Researcher: A binder that lies along another protein's strand has to satisfy backbone hydrogen bonds while fitting its side chains among polar and oily neighbours. Here the target is a WD40 repeat domain-containing protein from Shewanella algicola, and the design is a 64-residue minibinder.

Target sequence: MISSFSRPQQITSVSFDDANRRLFIADALDNNVIIDTQTTQSVSHLDYLERYRYFRQALFVNHGKNLITATSKQSVIYWDTSSGKELFHWDITAYNAGTTVFSMVMKPNGKLLTLSSNGALETWSL

Starting binder: DDYYYEYYINGVRVTELPDSNDDKSVYVLEKKYKDENGKKKQLDLTITFYKDGTNDLKLKKKDL

The predicted pose of the binder on its target:
Amino acid sequence: MISSFSRPQQITSVSFDDANRRLFIADALDNNVIIDTQTTQSVSHLDYLERYRYFRQALFVNHGKNLITATSKQSVIYWDTSSGKELFHWDITAYNAGTTVFSMVMKPNGKLLTLSSNGALETWSL
Amino acid sequence: DDYYYEYYINGVRVTELPDSNDDKSVYVLEKKYKDENGKKKQLDLTITFYKDGTNDLKLKKKDL
Repeated sequence: MISSFSRPQQITSVSFDDANRRLFIADALDNNVIIDTQTTQSVSHLDYLERYRYFRQALFVNHGKNLITATSKQSVIYWDTSSGKELFHWDITAYNAGTTVFSMVMKPNGKLLTLSSNGALETWSL
Repeated sequence: DDYYYEYYINGVRVTELPDSNDDKSVYVLEKKYKDENGKKKQLDLTITFYKDGTNDLKLKKKDL
């Protein structure tokens, strides 16, 4: 199967869920969509409008029921993938205004591990 | 003046696009996995970056 689609804005992040059934695509102007990889149809669109705070990192959790995104700043957001609505958000520890999330991984114990641009390694209970 | 864009694919920072003389650049991600039925699959995600700031995505899925 081959499916093609065009984005009028620059893509800033793409991520697959663990089953490779969903693909998250973020761009520079808040067109943040989750698609079904089988049909290429939109599953949901994140309810987010914060120009200049685009998403660099995204991680599906809970078998694709939720998505965690990190902005180009210090904010991390936890989403419901079905509705595209934010459930909650927080900031990583920022020693200066330029601190960003370099990496995110879900640990086996269910806690989120973040590495910041200032070298802070933090664990979060969600 | 304007905002910065950095590109990440599955959390990995993509290097800067080729120099301004290229009309486009192409990034390909090949992903092999087993589906819920144990069948081997491959996903190829191709992202084409054009100089005007637009992108094309092509998703190719095949059985192995």

What does the substitution E6Y do to the binder?

Modeller: All structures and outcomes here are model predictions, untested by experiment. Binder E6, in a loop, forms a salt bridge with target R56. The mutant ranks lower and has no reliable pose. The lost charge need not be the cause; an aromatic ring may simply fit poorly here.

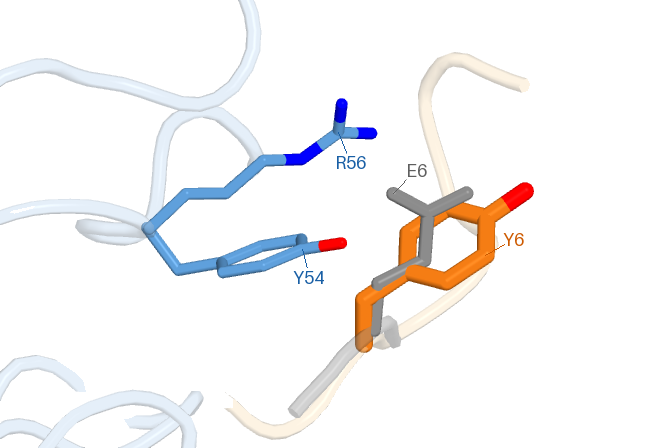
E6Y near target Y54 and R56, with the old side chain gray, the new one orange and target residues blue. Each close-up shows one of several predicted models, with close polar atoms joined by dashes; the discussion ignores those that don't recur across predictions.

Researcher: What about L29M with K58R?

Modeller: L29, on the binder's first strand, rests against target F16, and K58, on its third, against target I2. The pair is predicted to be deleterious. No dependable pose emerges to explain why these mild changes hurt.

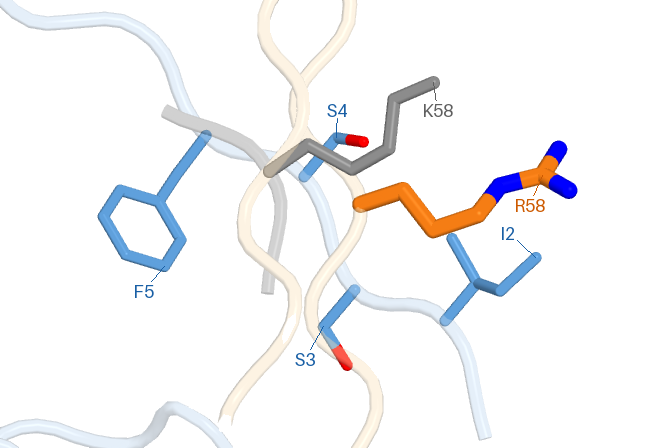
K58R beside target I2, S3, S4 and F5.

Researcher: And Y8R with L57Y?

Modeller: Loop residue Y8 pairs its backbone with target T12 and V14 and touches R56 and Q57. Third-strand L57 pairs with target F5 and lies against F5, R7, I11 and I25. The result is predicted to be neutral, so the starting design remains the parent sequence. The binder docks differently, though: R8 has no consistent contact and Y57 meets target V33 and I35. Similar rank therefore need not mean a preserved interface.

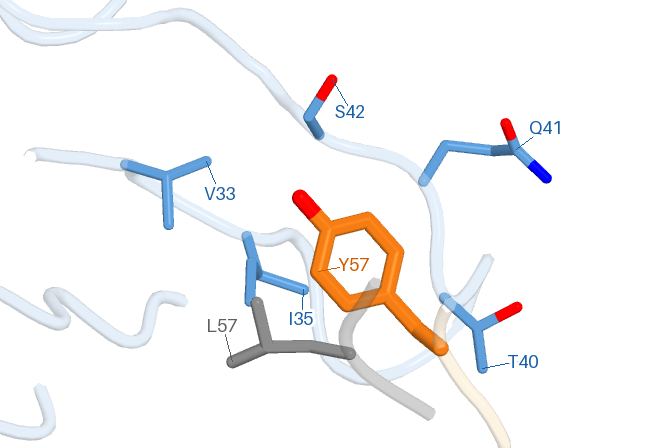
L57Y with target V33, I35 and T40.

Researcher: How does K31R fare?

Modeller: First-strand K31 leans on target F16 and hydrogen-bonds to N20. The mutant is superior by the score and becomes the parent sequence. R31 keeps both interactions and also lies against target N20, while binder L43 gains contact with target T37. Arginine's broad, flat tip probably covers this partly aromatic, partly polar patch better.

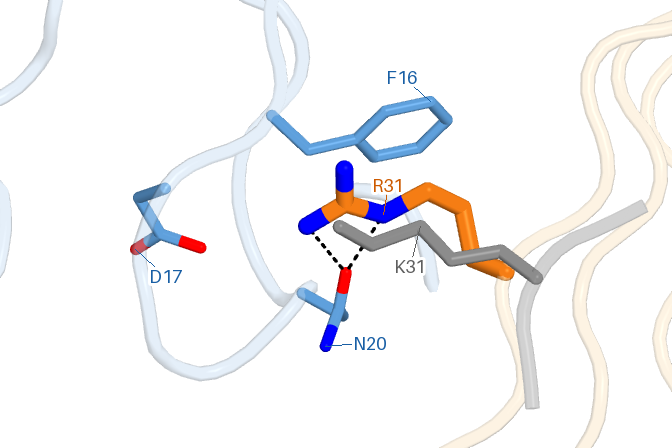
K31R near target F16, D17 and N20.

Researcher: What happens with R31Q and G53L?

Modeller: R31 has those contacts with target F16 and N20, while third-strand G53 only grazes target Q9 and Q10. This mutant ranks far lower, with no trustworthy pose. Glutamine may lack the reach, or leucine may crowd a spot that needs glycine.

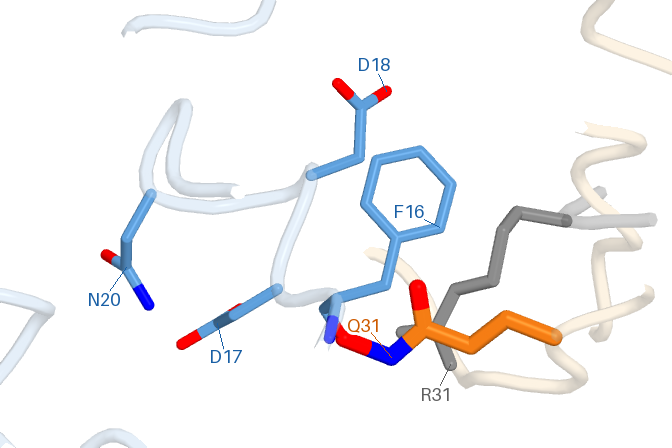
R31Q near target F16, D17 and N20.

Researcher: And I9R with K61Y?

Modeller: In the current parent sequence, loop residue I9 has no consistent contact. Third-strand K61 pairs with target M1 and hydrogen-bonds to the Q38 backbone. The mutant is inferior by the score. Y61 keeps the M1 pairing and adds hydrogen bonds to target T37, while R9 finds no steady partner. The pose shifts and binder L43 loses target N20 and T37, which may offset the gains.

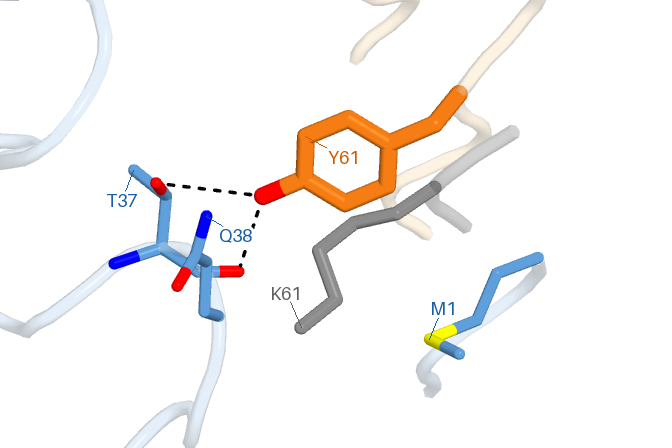
K61Y with target M1, T37 and Q38.

Researcher: What about Y8A with L57E?

Modeller: Y8 now just brushes target V14, whereas L57 sits against target F5, I11 and I25. The pair is predicted to be strongly deleterious, leaving the pose uncertain. A carboxylate among those hydrophobic residues would plausibly be costly, though losing the tyrosine ring could contribute.

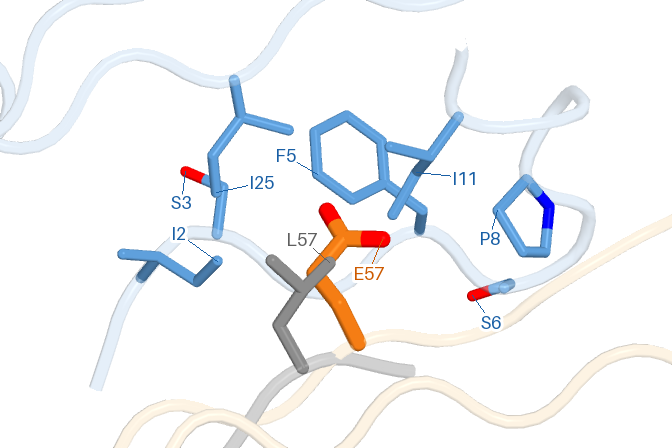
L57E among target F5, I11 and I25.

Researcher: How do T54D and N55W do?

Modeller: On the third strand, T54 skims target R7 and P8. N55 touches target I11 and hydrogen-bonds to its backbone. The mutant ranks lower and lacks a reliable pose. Tryptophan may be too big so near the target backbone, but the aspartate's effect cannot be separated.

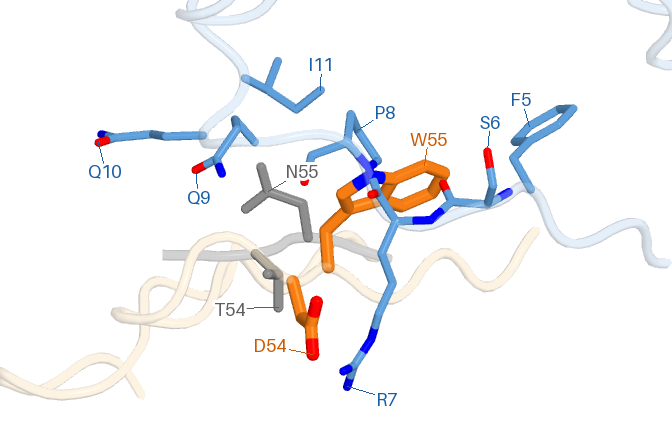
T54D and N55W along target R7, P8 and I11.

Researcher: And N10E with L29V?

Modeller: Loop residue N10 has no lasting contact in this parent sequence, and L29 hardly reaches target V14. Together the substitutions are predicted to be beneficial, and both are kept. E10 pairs with target V14 and hydrogen-bonds to the F16 backbone, as N10 does in the starting design, while V29 meets target F16. Valine favors strands and may help seat this region, but neither change can take sole credit.

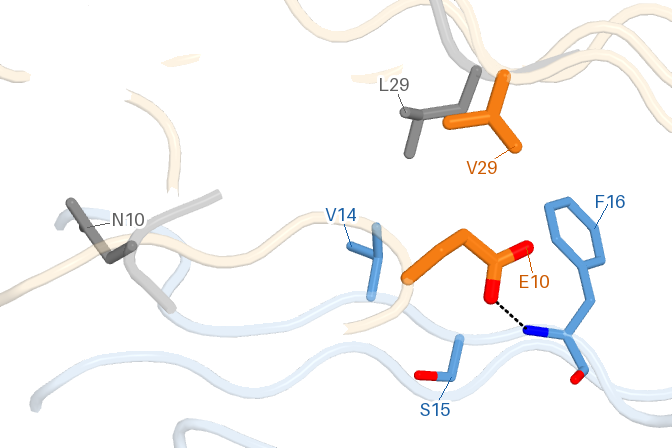
N10E and L29V beside target V14, S15 and F16.

Researcher: What does L57W with K58Y do?

Modeller: L57 contacts target F5, I11 and I25, and K58 now touches target S4. By the score, this mutant is far inferior. The binder docks another way, with W57 against target I35, T40 and Q41 and Y58 without a steady partner. As with tyrosine at 57, the relocation suggests that leucine's site does not readily take a large ring.

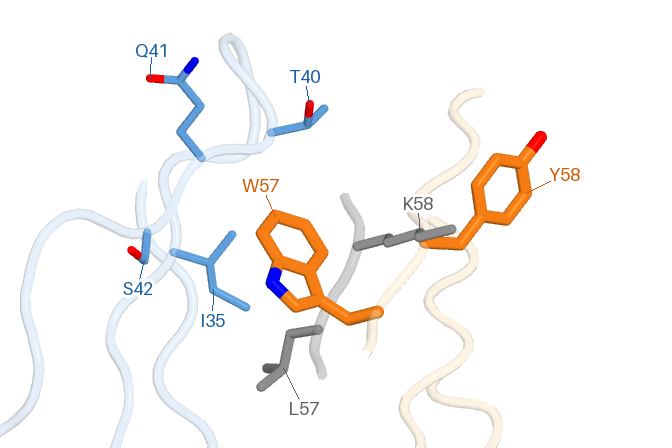
L57W and K58Y with target I35, T40 and Q41.

Researcher: And Y5F with Y33H?

Modeller: Loop residue Y5 rests on target A28 and Y54. First-strand Y33 touches target N20 and hydrogen-bonds to Q38. The mutant ranks much lower. In a shifted pose, F5 has no stable contact, H33 scarcely reaches target N20, and binder E6 loses target Y54 and R56. Either tyrosine's hydroxyl might help position the binder.

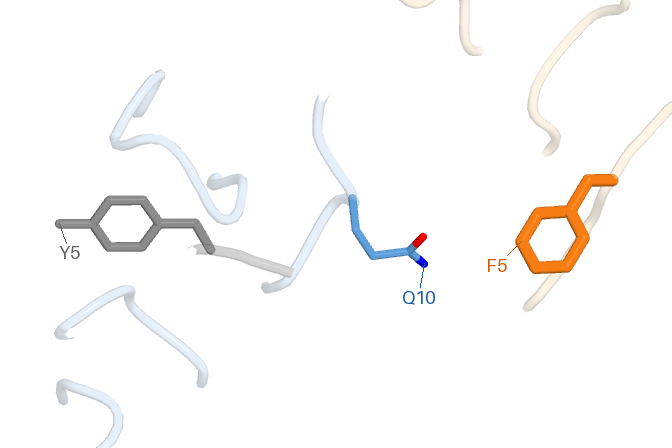
Y5F near target Q10.

Researcher: What about N55Y alone?

Modeller: N55 now pairs with target R7 and lies against Q10 and I11. The substitution is predicted to be highly deleterious. The binder adopts a different pose, with Y55 at target V33 and S42. This single change supports the inference that the original site has little room at 55.

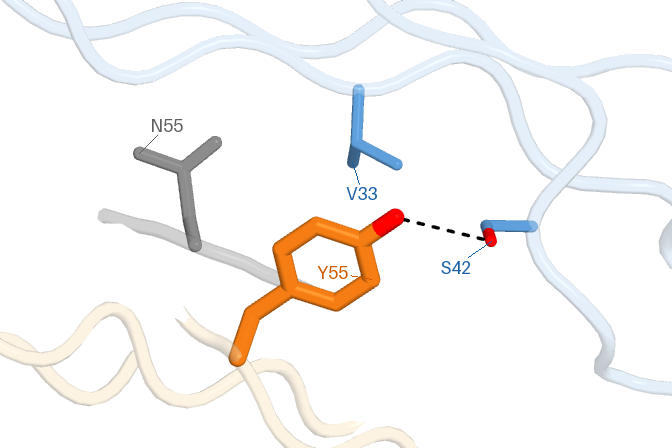
N55Y with target V33 and S42.

Researcher: How about Y7E with Y33F?

Modeller: Loop residue Y7 covers target Q10 and I11, and Y33 contacts target N20 and Q38. The pair ranks far below the parent sequence, without a credible pose. Glutamate replaces a ring beside hydrophobic I11, and phenylalanine cannot make the hydrogen bond to Q38. Either could be responsible.

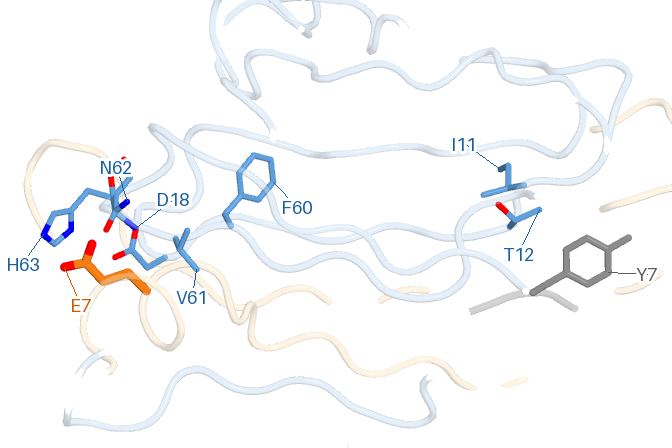
Y7E near target I11 and T12.

Researcher: And I47R with T54S?

Modeller: Second-strand I47 sits against target V14, while T54 lightly touches target R7, P8 and Q10. This mutant is greatly inferior by the score, and its placement is uncertain. A long, charged arginine at a hydrophobic contact is the likelier cause, though it is not tested alone.

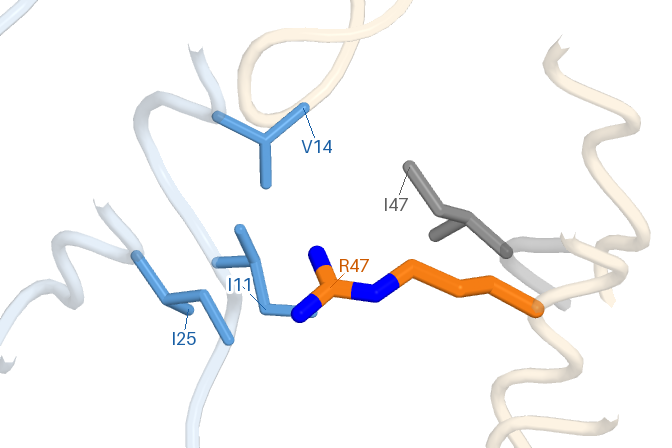
I47R among target I11, V14 and I25.

Researcher: What does E6K do?

Modeller: E6 forms its salt bridge with target R56, and its backbone hydrogen-bonds to target Y54. The reversal is predicted to be neutral and is not kept. K6 retains the backbone bond but puts a positive charge near R56. Elsewhere, binder residues 55 to 57 gain bonds to the target backbone while Y7 and E10 lose contacts. The salt bridge appears dispensable, so its loss alone probably does not explain E6Y.

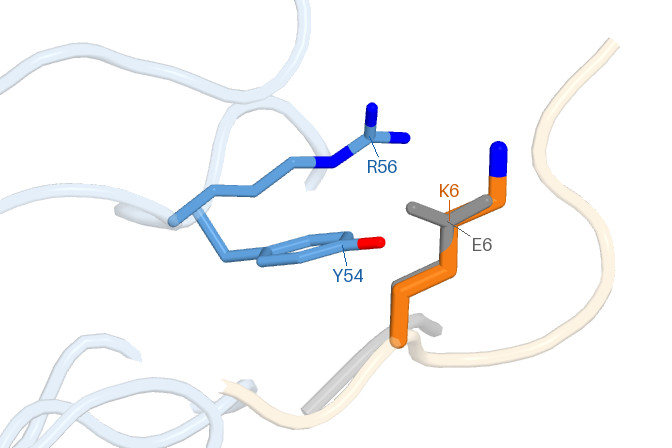
E6K beside target Y54 and R56.

Researcher: What about L45Q with D56G?

Modeller: Second-strand L45 nestles against target V14, F16 and L23, and third-strand D56 hydrogen-bonds to target S6. The combination is predicted to be severely deleterious, with no well-defined pose. Glutamine brings a polar amide into an oily cluster, and glycine may loosen the pairing strand; both could matter.

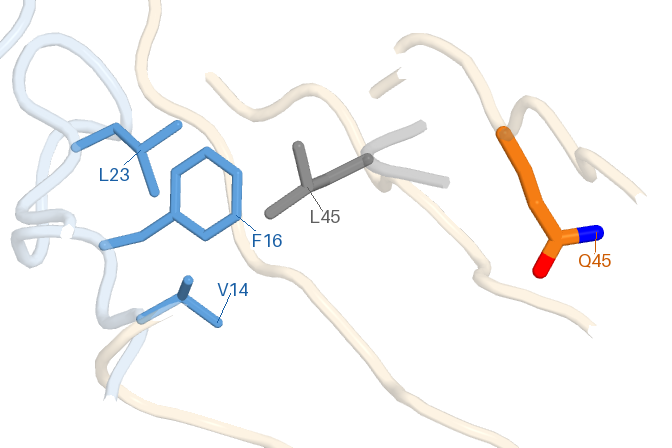
L45Q among target V14, F16 and L23.

Researcher: And Y7F with N55S?

Modeller: Y7 and N55 both touch target Q10 and I11, and N55 pairs with target R7. The mutant ranks higher and becomes the parent sequence. F7 lies against target I11 and T12. S55 pairs with target Q9 and hydrogen-bonds to the Q9 and I11 backbones, although binder R31 loses its bonds to target D17 and N20. A small hydroxyl-bearing residue plausibly fits where large rings do not, but F7 may share the credit.

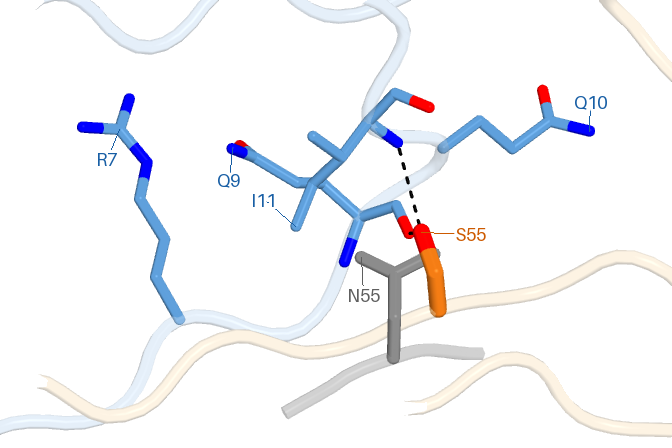
N55S beside target R7, Q9 and I11.

Researcher: How do K58E and K61I fare?

Modeller: K58 now touches target S6, while K61 pairs with target S3 and contacts Q38. This mutant is superior by the score, so both substitutions stay. E58 meets target I2, I61 pairs with target M1 and rests on M1 and T37, and binder R31 regains its hydrogen bond to target N20. Strand-favoring isoleucine may settle this end of the pairing, though its effect is not isolated.

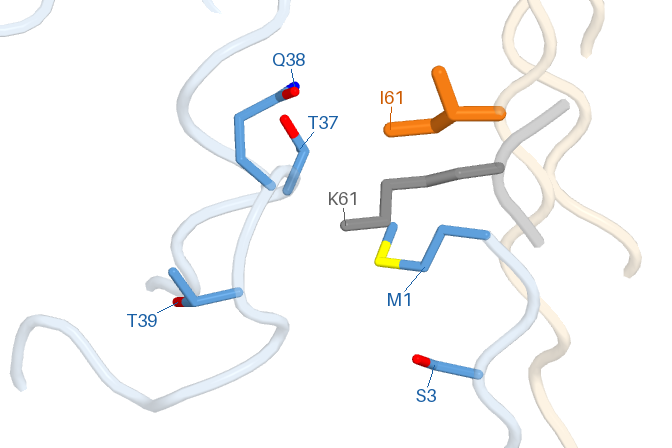
K61I with target M1, S3, T37 and Q38.

Researcher: Which design is best overall, and what does this target want?

Modeller: That last mutant, carrying Y7F, N10E, L29V, K31R, N55S, K58E and K61I. It ranks far higher than the start, and its predicted interface is confident.

Final binder: DDYYYEFYIEGVRVTELPDSNDDKSVYVVERKYKDENGKKKQLDLTITFYKDGTSDLELKIKDL

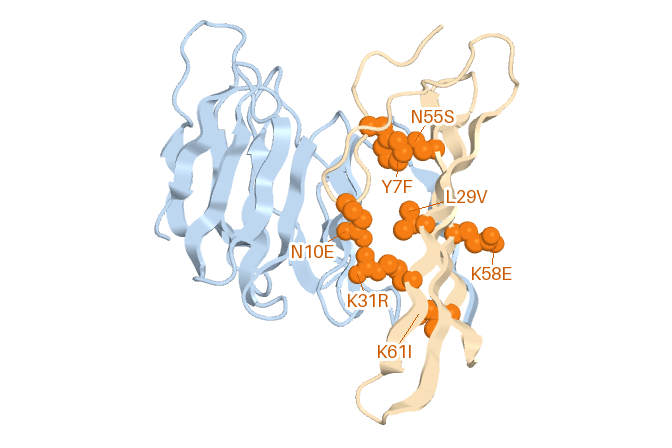
The final complex, with the target pale blue, the binder pale orange and side chains that differ from the start as orange spheres.

The predictions favor backbone pairing in two stretches: binder 55, 57, 59 and 61 along target R7, F5, S3 and M1, and binder 8 and 10 along target T12 and V14. Around these, they favor aliphatic side chains: L45 and I47 over target V14 and its neighbours, L57 against target F5, I11 and I25, and I61 by target M1. They also favor a small polar residue at binder 55, arginine at 31 over target F16 and N20, a ring at 7, and tyrosines at 5 and 33. The charge at 6 seems to matter little.

They argue against large rings at binder 6, 55 and 57, and against charged or polar replacements at 7, 45, 47 and 57. Much of this rests on paired substitutions; the clearest single-position evidence is for arginine at 31 and against tyrosine at 6 and 55.